How does a protein take hold of a helical surface where greasy and charged side chains lie side by side? Covering leucine, methionine and phenylalanine generally pays, but covering a neighbouring aspartate or lysine strips away its water, a cost that needs a polar partner in return. A DUF433 domain-containing protein poses this problem here, and the binder is a nanobody of 121 residues. The structures and binding effects that follow all come from computation, not measurement.

The target sequence: MKTAPRVISNPAILGGKLVVKGTRISVEFILELMTSGMTVSEIIKEYPQLTAADIKAAFNQDIATAIT

The starting nanobody: QVQLQESGGGLVQAGGSLRLSCTYSGQGYLTIAMGWFRQAPGKERETVATINLVFGDTQYADAVKGRFTISRDNAKDTVYLEMNSLKPEDTAVYYCASVSRRRGGPPTLNWGQGTQVTVSS

This is the structural model for those sequences.
């Protein structure tokens, strides 16, 4: 299973926070939007550079963090 | 605080079926994933099935594929484990677990108290 990562860290972007590749939108920000009540569809409408796969990758990263 | 309540365990004969339920709650928390885990005496706890509550993706341990189904009822904040074709080796305490997040906080892993499933031959 070899796909390009959708979530990356770059020190030049938001101090190295995990972001969706090609954007300045952090995993943390996506999860805060969901916690505040936004749906996946609403998030994509407000941030059209994001895809559903990008948001899923952010969730998967957050789940992995909780388990470790 | 996030709270999890399992139900549905019991004694069943081999080849039988059982459905476990787990109701989750937590004011101010978003639950993003749920899972069923089990622990037999003298063994380590193992993953049985998981579900991503936002995207619906499921995953299963090889030992239960084709026999167990994890599902959810979003209206009732409940996750189910439908167990069919039960075998004595499925005997264990089954735990519900969640990954949840509150605003401004890290994700947390939360556990229920467990429900006993006993499969007799």
């Amino acid at each position: 299973m070899k796909t390009a990562p959708r979530v990356i860290s770059n020190p030049a972007i938001l101090g190295g926070k995990l972001v969706v590749k090609g954007t300045r939108i952090s995993v943390e920000f996506i999860l805060e939007l969901m916690t505040s009540g936004m749906t996946v569809s609403e998030i994509i409408k407000e941030y059209p550079q994001l895809t559903a796969a990008d948001i899923k990758a952010a969730f998967n990263q957050d789940i992995a963090t909780a388990i470790t | 605080q996030v709270q999890l309540q399992e139900s549905g365990g019991g004694l069943v004969q081999a080849g039988g079926s059982l459905r476990l339920s787990c109701t989750y709650s937590g004011q101010g928390y978003l639950t993003i994933a749920m899972g069923w885990f089990r622990q037999a005496p003298g063994k380590e706890r193992e993953t049985v099935a998981t579900i991503n509550l936002v995207f619906g993706d499921t995953q299963y341990a090889d030992a239960v594929k084709g026999r167990f189904t994890i599902s959810r009822d979003n209206a009732k904040d409940t996750v189910y484990l439908e167990m069919n074709s039960l075998k004595p080796e499925d005997t264990a305490v089954y735990y519900c677990a969640s990954v949840s997040r509150r605003r401004g906080g890290p994700p947390t892993l939360n556990w229920g108290q467990g429900t006993q499933v006993t499969v007799s031959s």

Numbering runs sequentially along each chain, with no antibody scheme, and every swap is in the binder. The target offers nonpolar L31, M34, V40, I55, F59, I63 and A66, mixed with charged E32, K56 and D62. The binder meets them with L30, I32 and A33 of its CDR1 loop, V54, F55 and D57 of CDR2, and V99, R101, G104 and P107 of CDR3. Each trial modifies the best design so far, initially this one.

What happens when CDR3 takes R101W and G104N together?

Result: The pair is predicted to be tolerated, and the starting design stays. Binder R101 lies against target L31 and forms a salt bridge with D62; tryptophan loses the bridge but packs on target L31 and E32. Position 104 trades its backbone hydrogen bond to target E32 for a graze of E28, and binder I32, F55 and P107 each lose some packing. The broad indole ring may make up for these losses.

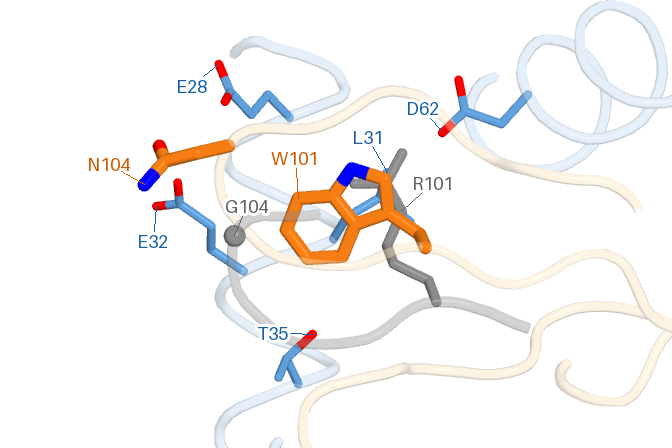
R101W and G104N beside target E28, L31, E32, T35 and D62, with old side chains gray, new ones orange and target residues blue. The close-ups each come from a single predicted structure, whose polar contacts are dashed; the text counts only contacts that most of the models share.

What does L30F do in CDR1?

Result: The prediction is that it is tolerated, with no real gain, so it is not kept. Leucine rests on target M34 and T35, and phenylalanine holds both while also reaching F59. This patch appears to have room for a larger nonpolar group.

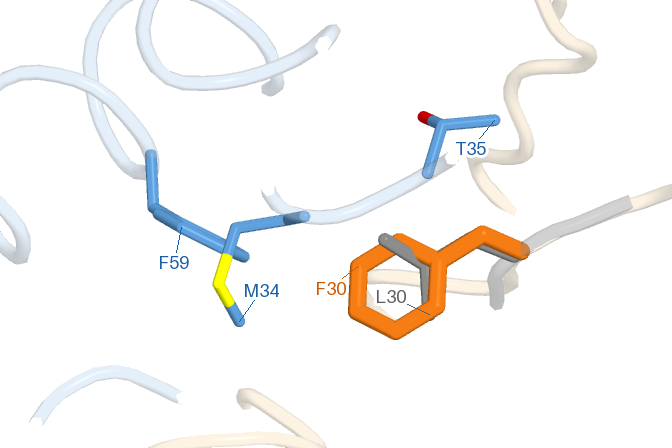
L30F with target M34, T35 and F59.

How does the design fare with R101G and L109I, both in CDR3?

Result: Predicted binding hardly moves; the pair is tolerated and left behind. Glycine gives up the arginine's contacts with target L31 and D62, only brushing T35. Residue 109 goes from skimming target A66 to packing on I67. Binder P107 gains target L31 but loses A66, and binder I32 and F55 shed some packing. The arginine's salt bridge seems dispensable, at least amid these rearrangements.

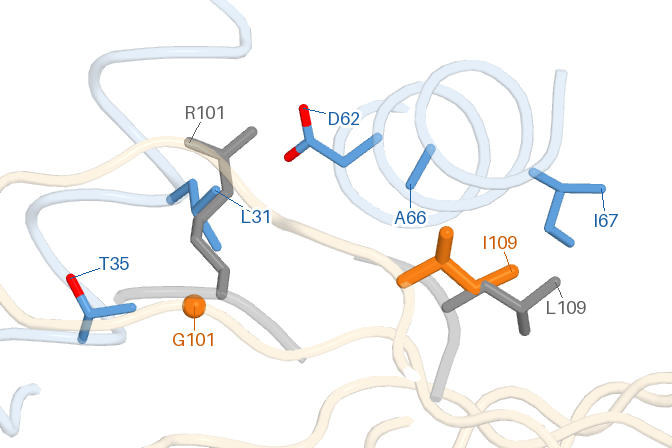
R101G and L109I with target L31, T35, D62, A66 and I67.

What about N52T with D57L, in CDR2?

Result: Together they are predicted to be damaging, and neither is kept from this trial. Beforehand, binder N52 only grazes target F59, N60 and I63, while D57 lies against target K56 in a salt bridge. The variant cannot be placed reliably on the target. Leucine cannot pair with a lysine's charge, a plausible cost, though this trial alone cannot separate the swaps.

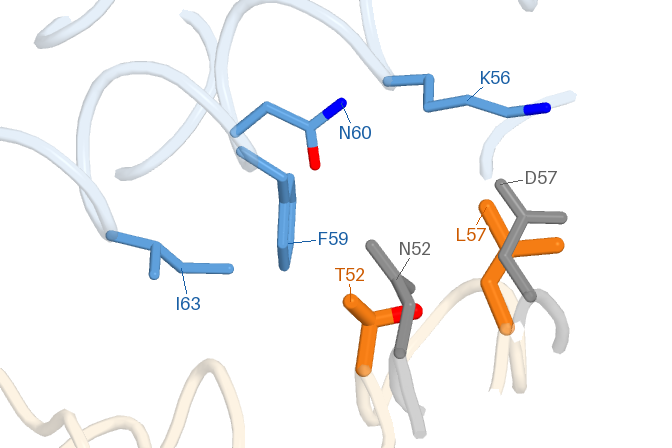
D57L and N52T near target K56, F59, N60 and I63.

And N52T by itself?

Result: This swap is predicted to be advantageous, and it enters the best design so far. Threonine lightly touches target N60 and I63, no more than asparagine did, so the contacts do not explain the gain. Its compact, branched shape may suit the loop. The comparison also points to D57L as the harmful half of the previous pair.

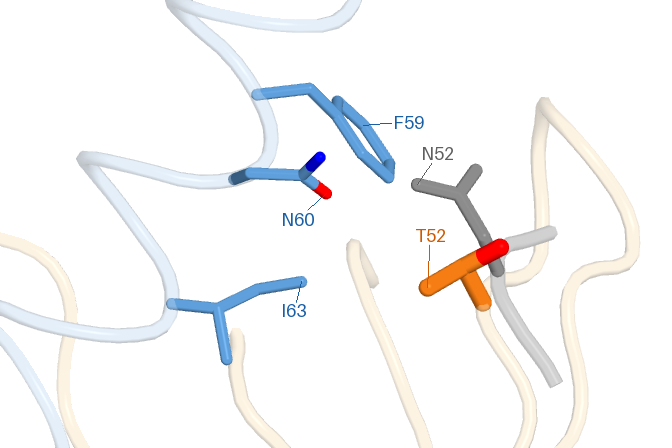
N52T with target F59, N60 and I63.

What follows from putting a charge in CDR1 with L30E?

Result: A damaging effect is predicted, and leucine stays. Its packing on target M34 and T35 gives way to an uncertain binding arrangement. A carboxylate beside methionine would probably lose water without finding a positive partner.

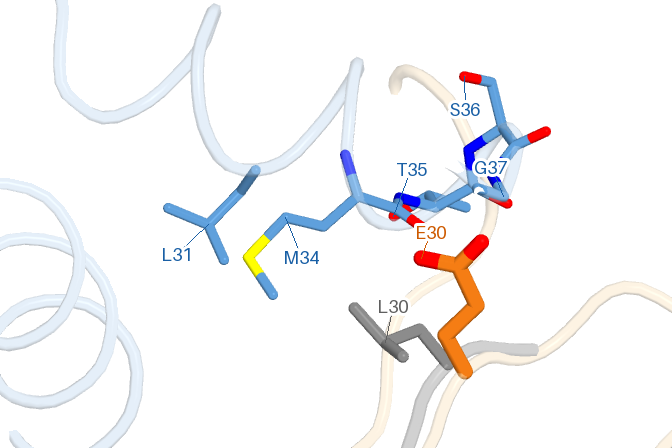
L30E laid onto the earlier design's pose, with target L31, M34, T35, S36 and G37.

How do L30M in CDR1 and P107R in CDR3 work out?

Result: They are predicted to be severely damaging and are dropped. The leucine had covered target M34 and T35, and the proline D62, T65 and A66; now no trustworthy pose emerges. Methionine is a fairly conservative replacement, whereas arginine puts a long, charged chain in place of a small rigid ring. That makes P107R the likelier culprit, without proving it.

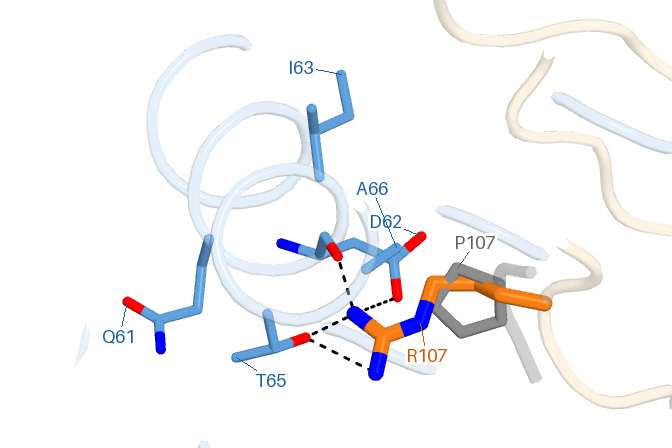
P107R with target Q61, D62, I63, T65 and A66.

Back in CDR2, what does T52D bring?

Result: Aspartate is predicted to be damaging, so threonine remains. The light touches on target N60 and I63 disappear, and nothing steady replaces them. Since both neutral residues do better here, the likely trouble is an unpaired charge close to the target's nonpolar F59 and I63.

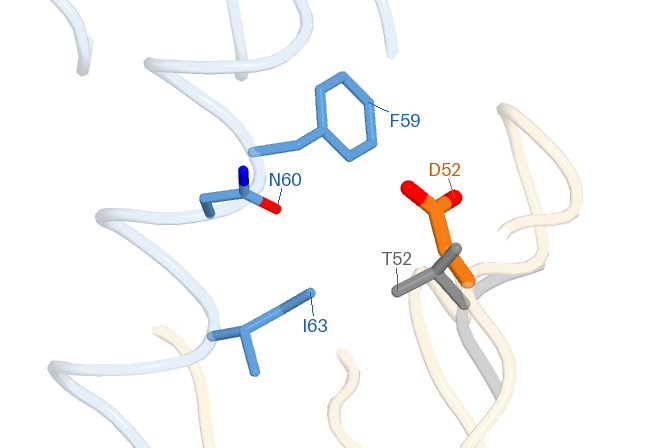
T52D with target F59, N60 and I63.

Suppose L30Y in CDR1 is combined with R101P in CDR3?

Result: The combination is predicted to be damaging and goes no further. The old residues touched target M34 and T35 from position 30, and L31 and D62 from position 101; the new complex is too uncertain to read. Earlier variants did without the arginine, so tyrosine's hydroxyl or proline's restriction of the backbone is a more plausible cause than the lost bridge.

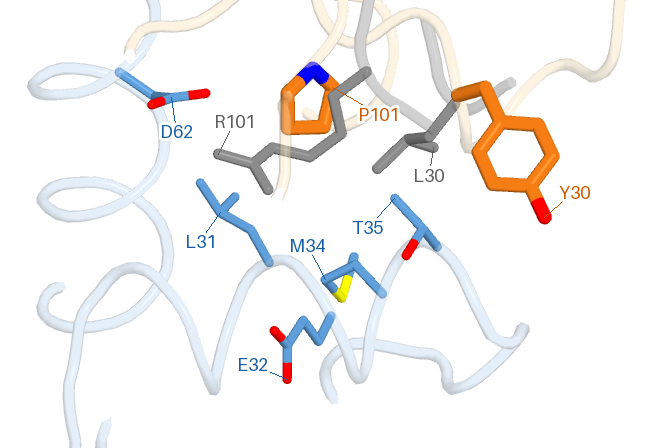
R101P and L30Y with target L31, E32, M34, T35 and D62.

What if CDR3 receives G104F and P107L?

Result: Heavy damage is predicted, and the best design so far stands. Glycine's backbone had bonded to target E32, and proline had nestled against D62, T65 and A66. The variant finds no dependable position. Glycine and proline both shape loops, so replacing them together may distort CDR3, however greasy the newcomers.

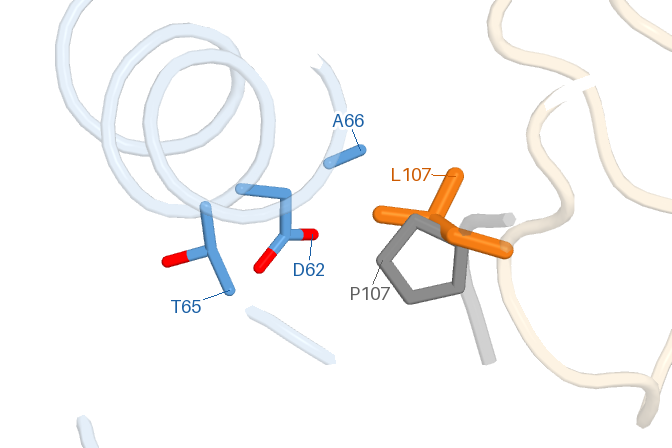
P107L with target D62, T65 and A66.

What does P107N do alone?

Result: It is predicted to be damaging and is discarded. Proline's fit against target D62, T65 and A66 is succeeded by no well-defined pose. Charged, nonpolar and now neutral polar replacements have all appeared in weaker predicted binders, though only this one is isolated. The ring itself probably matters, both stiffening the loop and supplying a contact surface.

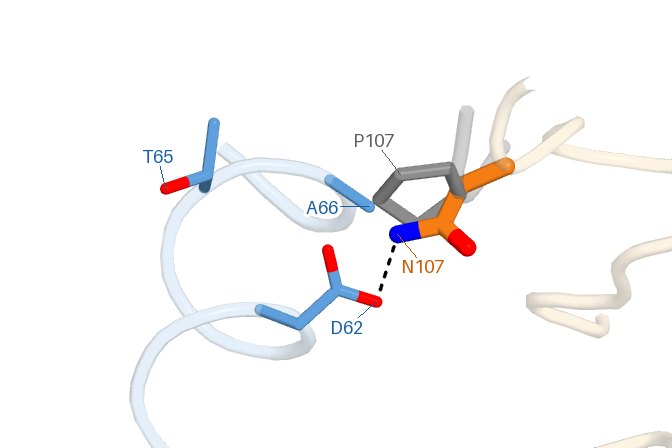
P107N with target D62, T65 and A66.

And L30Y without a companion?

Result: Tyrosine is predicted to be damaging, and position 30 remains leucine. The new ring keeps target T35 but loses M34. Phenylalanine was tolerated in the starting design, so the hydroxyl, rather than the ring, seems to be what this patch resists. This swap could account for the earlier loss alongside R101P.

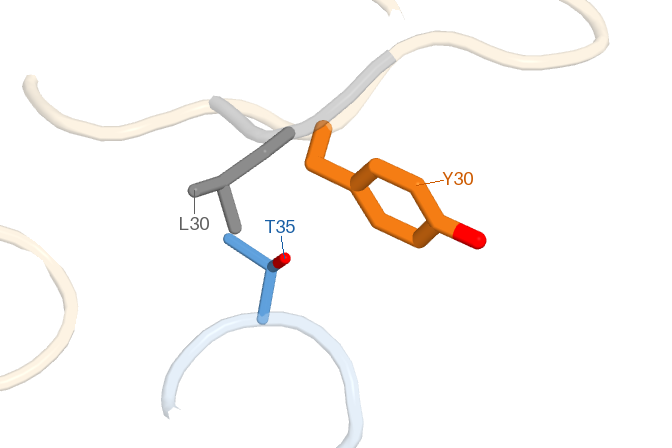
L30Y near target T35, with the old binder laid onto the new pose.

Where does V99M, in CDR3, lead?

Result: The swap is predicted to be very damaging and is not retained. Valine sits against target I63 and A66, while the methionine variant has no reliable placement. Both residues are nonpolar, so shape is the probable issue: a longer chain may not fit where a short, branched one does.

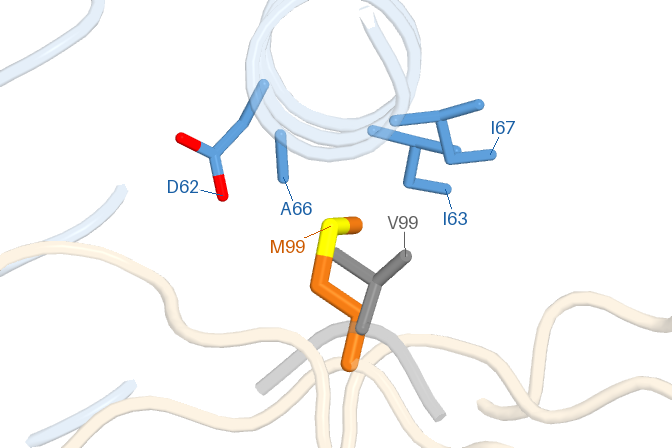
V99M with target D62, I63, A66 and I67.

What comes of I32Q in CDR1 with G105S in CDR3?

Result: The pair is predicted to be strongly advantageous, giving a new best design so far. Isoleucine packed on target F59, D62 and I63. Glutamine keeps F59 and I63 and hydrogen-bonds to D62. Position 105, previously without a steady contact, now brushes target E32, while binder P107 loses T65. Glutamine plausibly suits this mixed spot, with a carbon stem for the nonpolar residues and an amide for the acid, but the credit belongs to the pair.

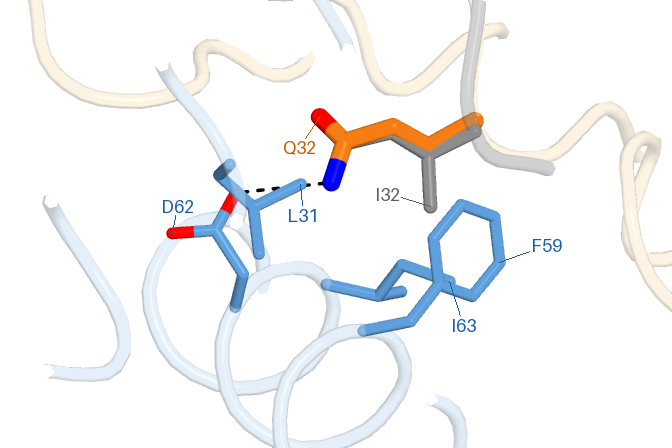
I32Q with target L31, F59, D62 and I63.

What is the effect of G104H in CDR3?

Result: Histidine is predicted to be tolerated but offers no improvement, so glycine stays. The hydrogen bond to target E32 survives, as it comes from the backbone. Evidently position 104 can carry a side chain, which shifts suspicion toward P107L in the G104F pair.

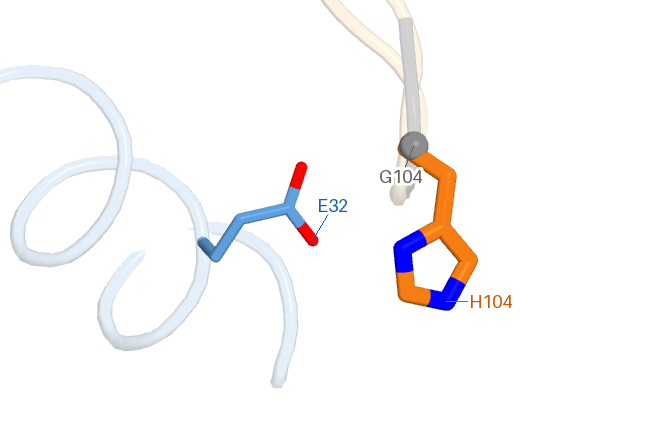
G104H with target E32.

How about lengthening a CDR2 acid with D57E?

Result: The predicted effect is neutral, a tolerated swap that is not adopted. Glutamate preserves the salt bridge to target K56, adds packing against it and hydrogen-bonds to N60. These extras may be offset by the cost of ordering a longer chain. Set beside D57L, this suggests that charge matters more than length.

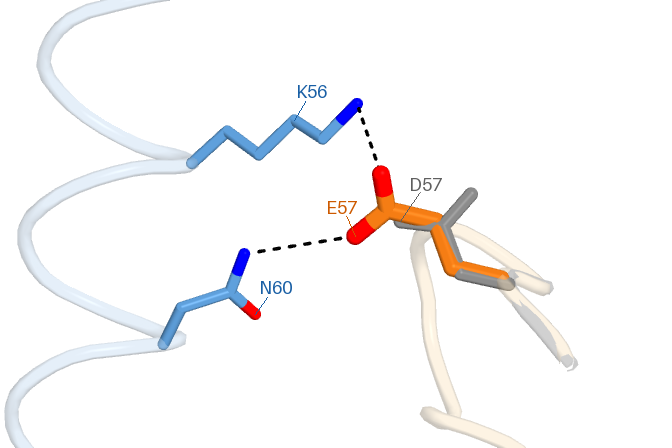
D57E with target K56 and N60.

What do L30F and T31L in CDR1 do together with T108V in CDR3?

Result: The trio is predicted to be advantageous, and all three join the best design so far. Phenylalanine extends leucine's contacts with target M34 and T35 to target L31 and F59, and binder T52 now packs on F59 too. Binder position 31 has no steady contact before or after, and 108 still just skims target A66. Fuller nonpolar packing may help, but L30F alone made no clear difference earlier, so no single swap earns the credit.

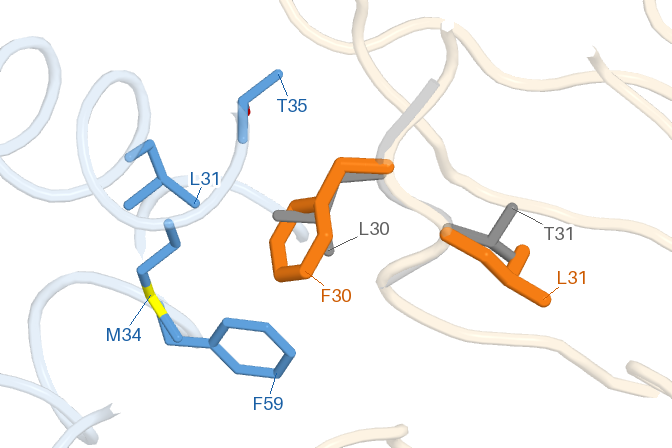
L30F and T31L with target L31, M34, T35 and F59.

What happens with Q32L in CDR1 and F55Q in CDR2?

Result: A sharply damaging effect is predicted, and both are rejected. Binder Q32 had bonded to target D62 while touching F59 and I63, and binder F55 had covered target V40, I55, K56 and F59. No credible pose remains. Leucine cannot make that hydrogen bond, and glutamine poorly replaces an aromatic ring in greasy surroundings; either or both may be responsible.

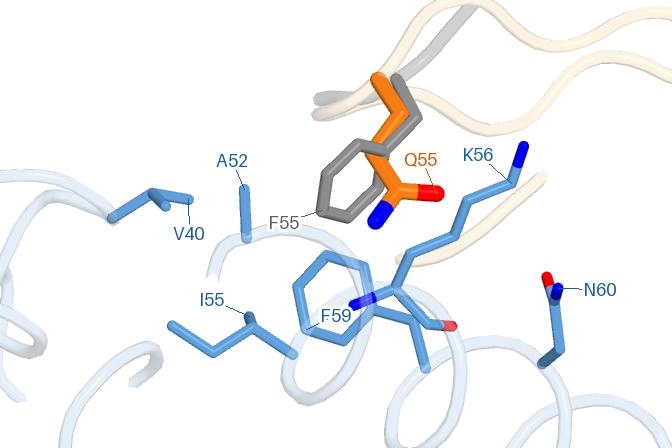
F55Q with target V40, A52, I55, K56, F59 and N60.

The best design overall carries L30F, T31L, I32Q, N52T, G105S and T108V. It is predicted to bind far better than the start, with a confidently modelled interface.

Its sequence: QVQLQESGGGLVQAGGSLRLSCTYSGQGYFLQAMGWFRQAPGKERETVATITLVFGDTQYADAVKGRFTISRDNAKDTVYLEMNSLKPEDTAVYYCASVSRRRGSPPVLNWGQGTQVTVSS

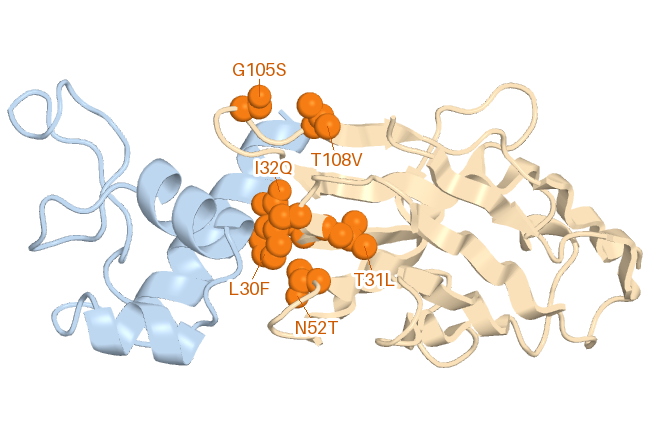
The whole final complex, target pale blue and binder pale orange, with side chains that differ from the start as orange spheres.

So what does this target want? The predictions favor nonpolar cover around target M34 and F59, supplied by phenylalanine or leucine at binder position 30, with V54 and F55 alongside and a small, neutral threonine at 52. Against target I63 and A66 they favor compact shapes: binder A33, V99 and the rigid P107.

Among the target's charges, they favor an acid of either length at binder 57 for K56, and glutamine at 32 for D62, a gain seen together with serine at 105. Binder R101 bridges target E32 and D62 in the final model, and R103 rests on T35 and S36, yet positions 101 and 104 appear forgiving.

They argue against an acid at binder 30 or 52, tyrosine at 30, leucine at 57, methionine at 99, loss of the proline at 107, and giving up Q32 and F55 together. Extra contacts alone do not ensure better predicted binding; matching each patch's shape and polarity seems to count for more.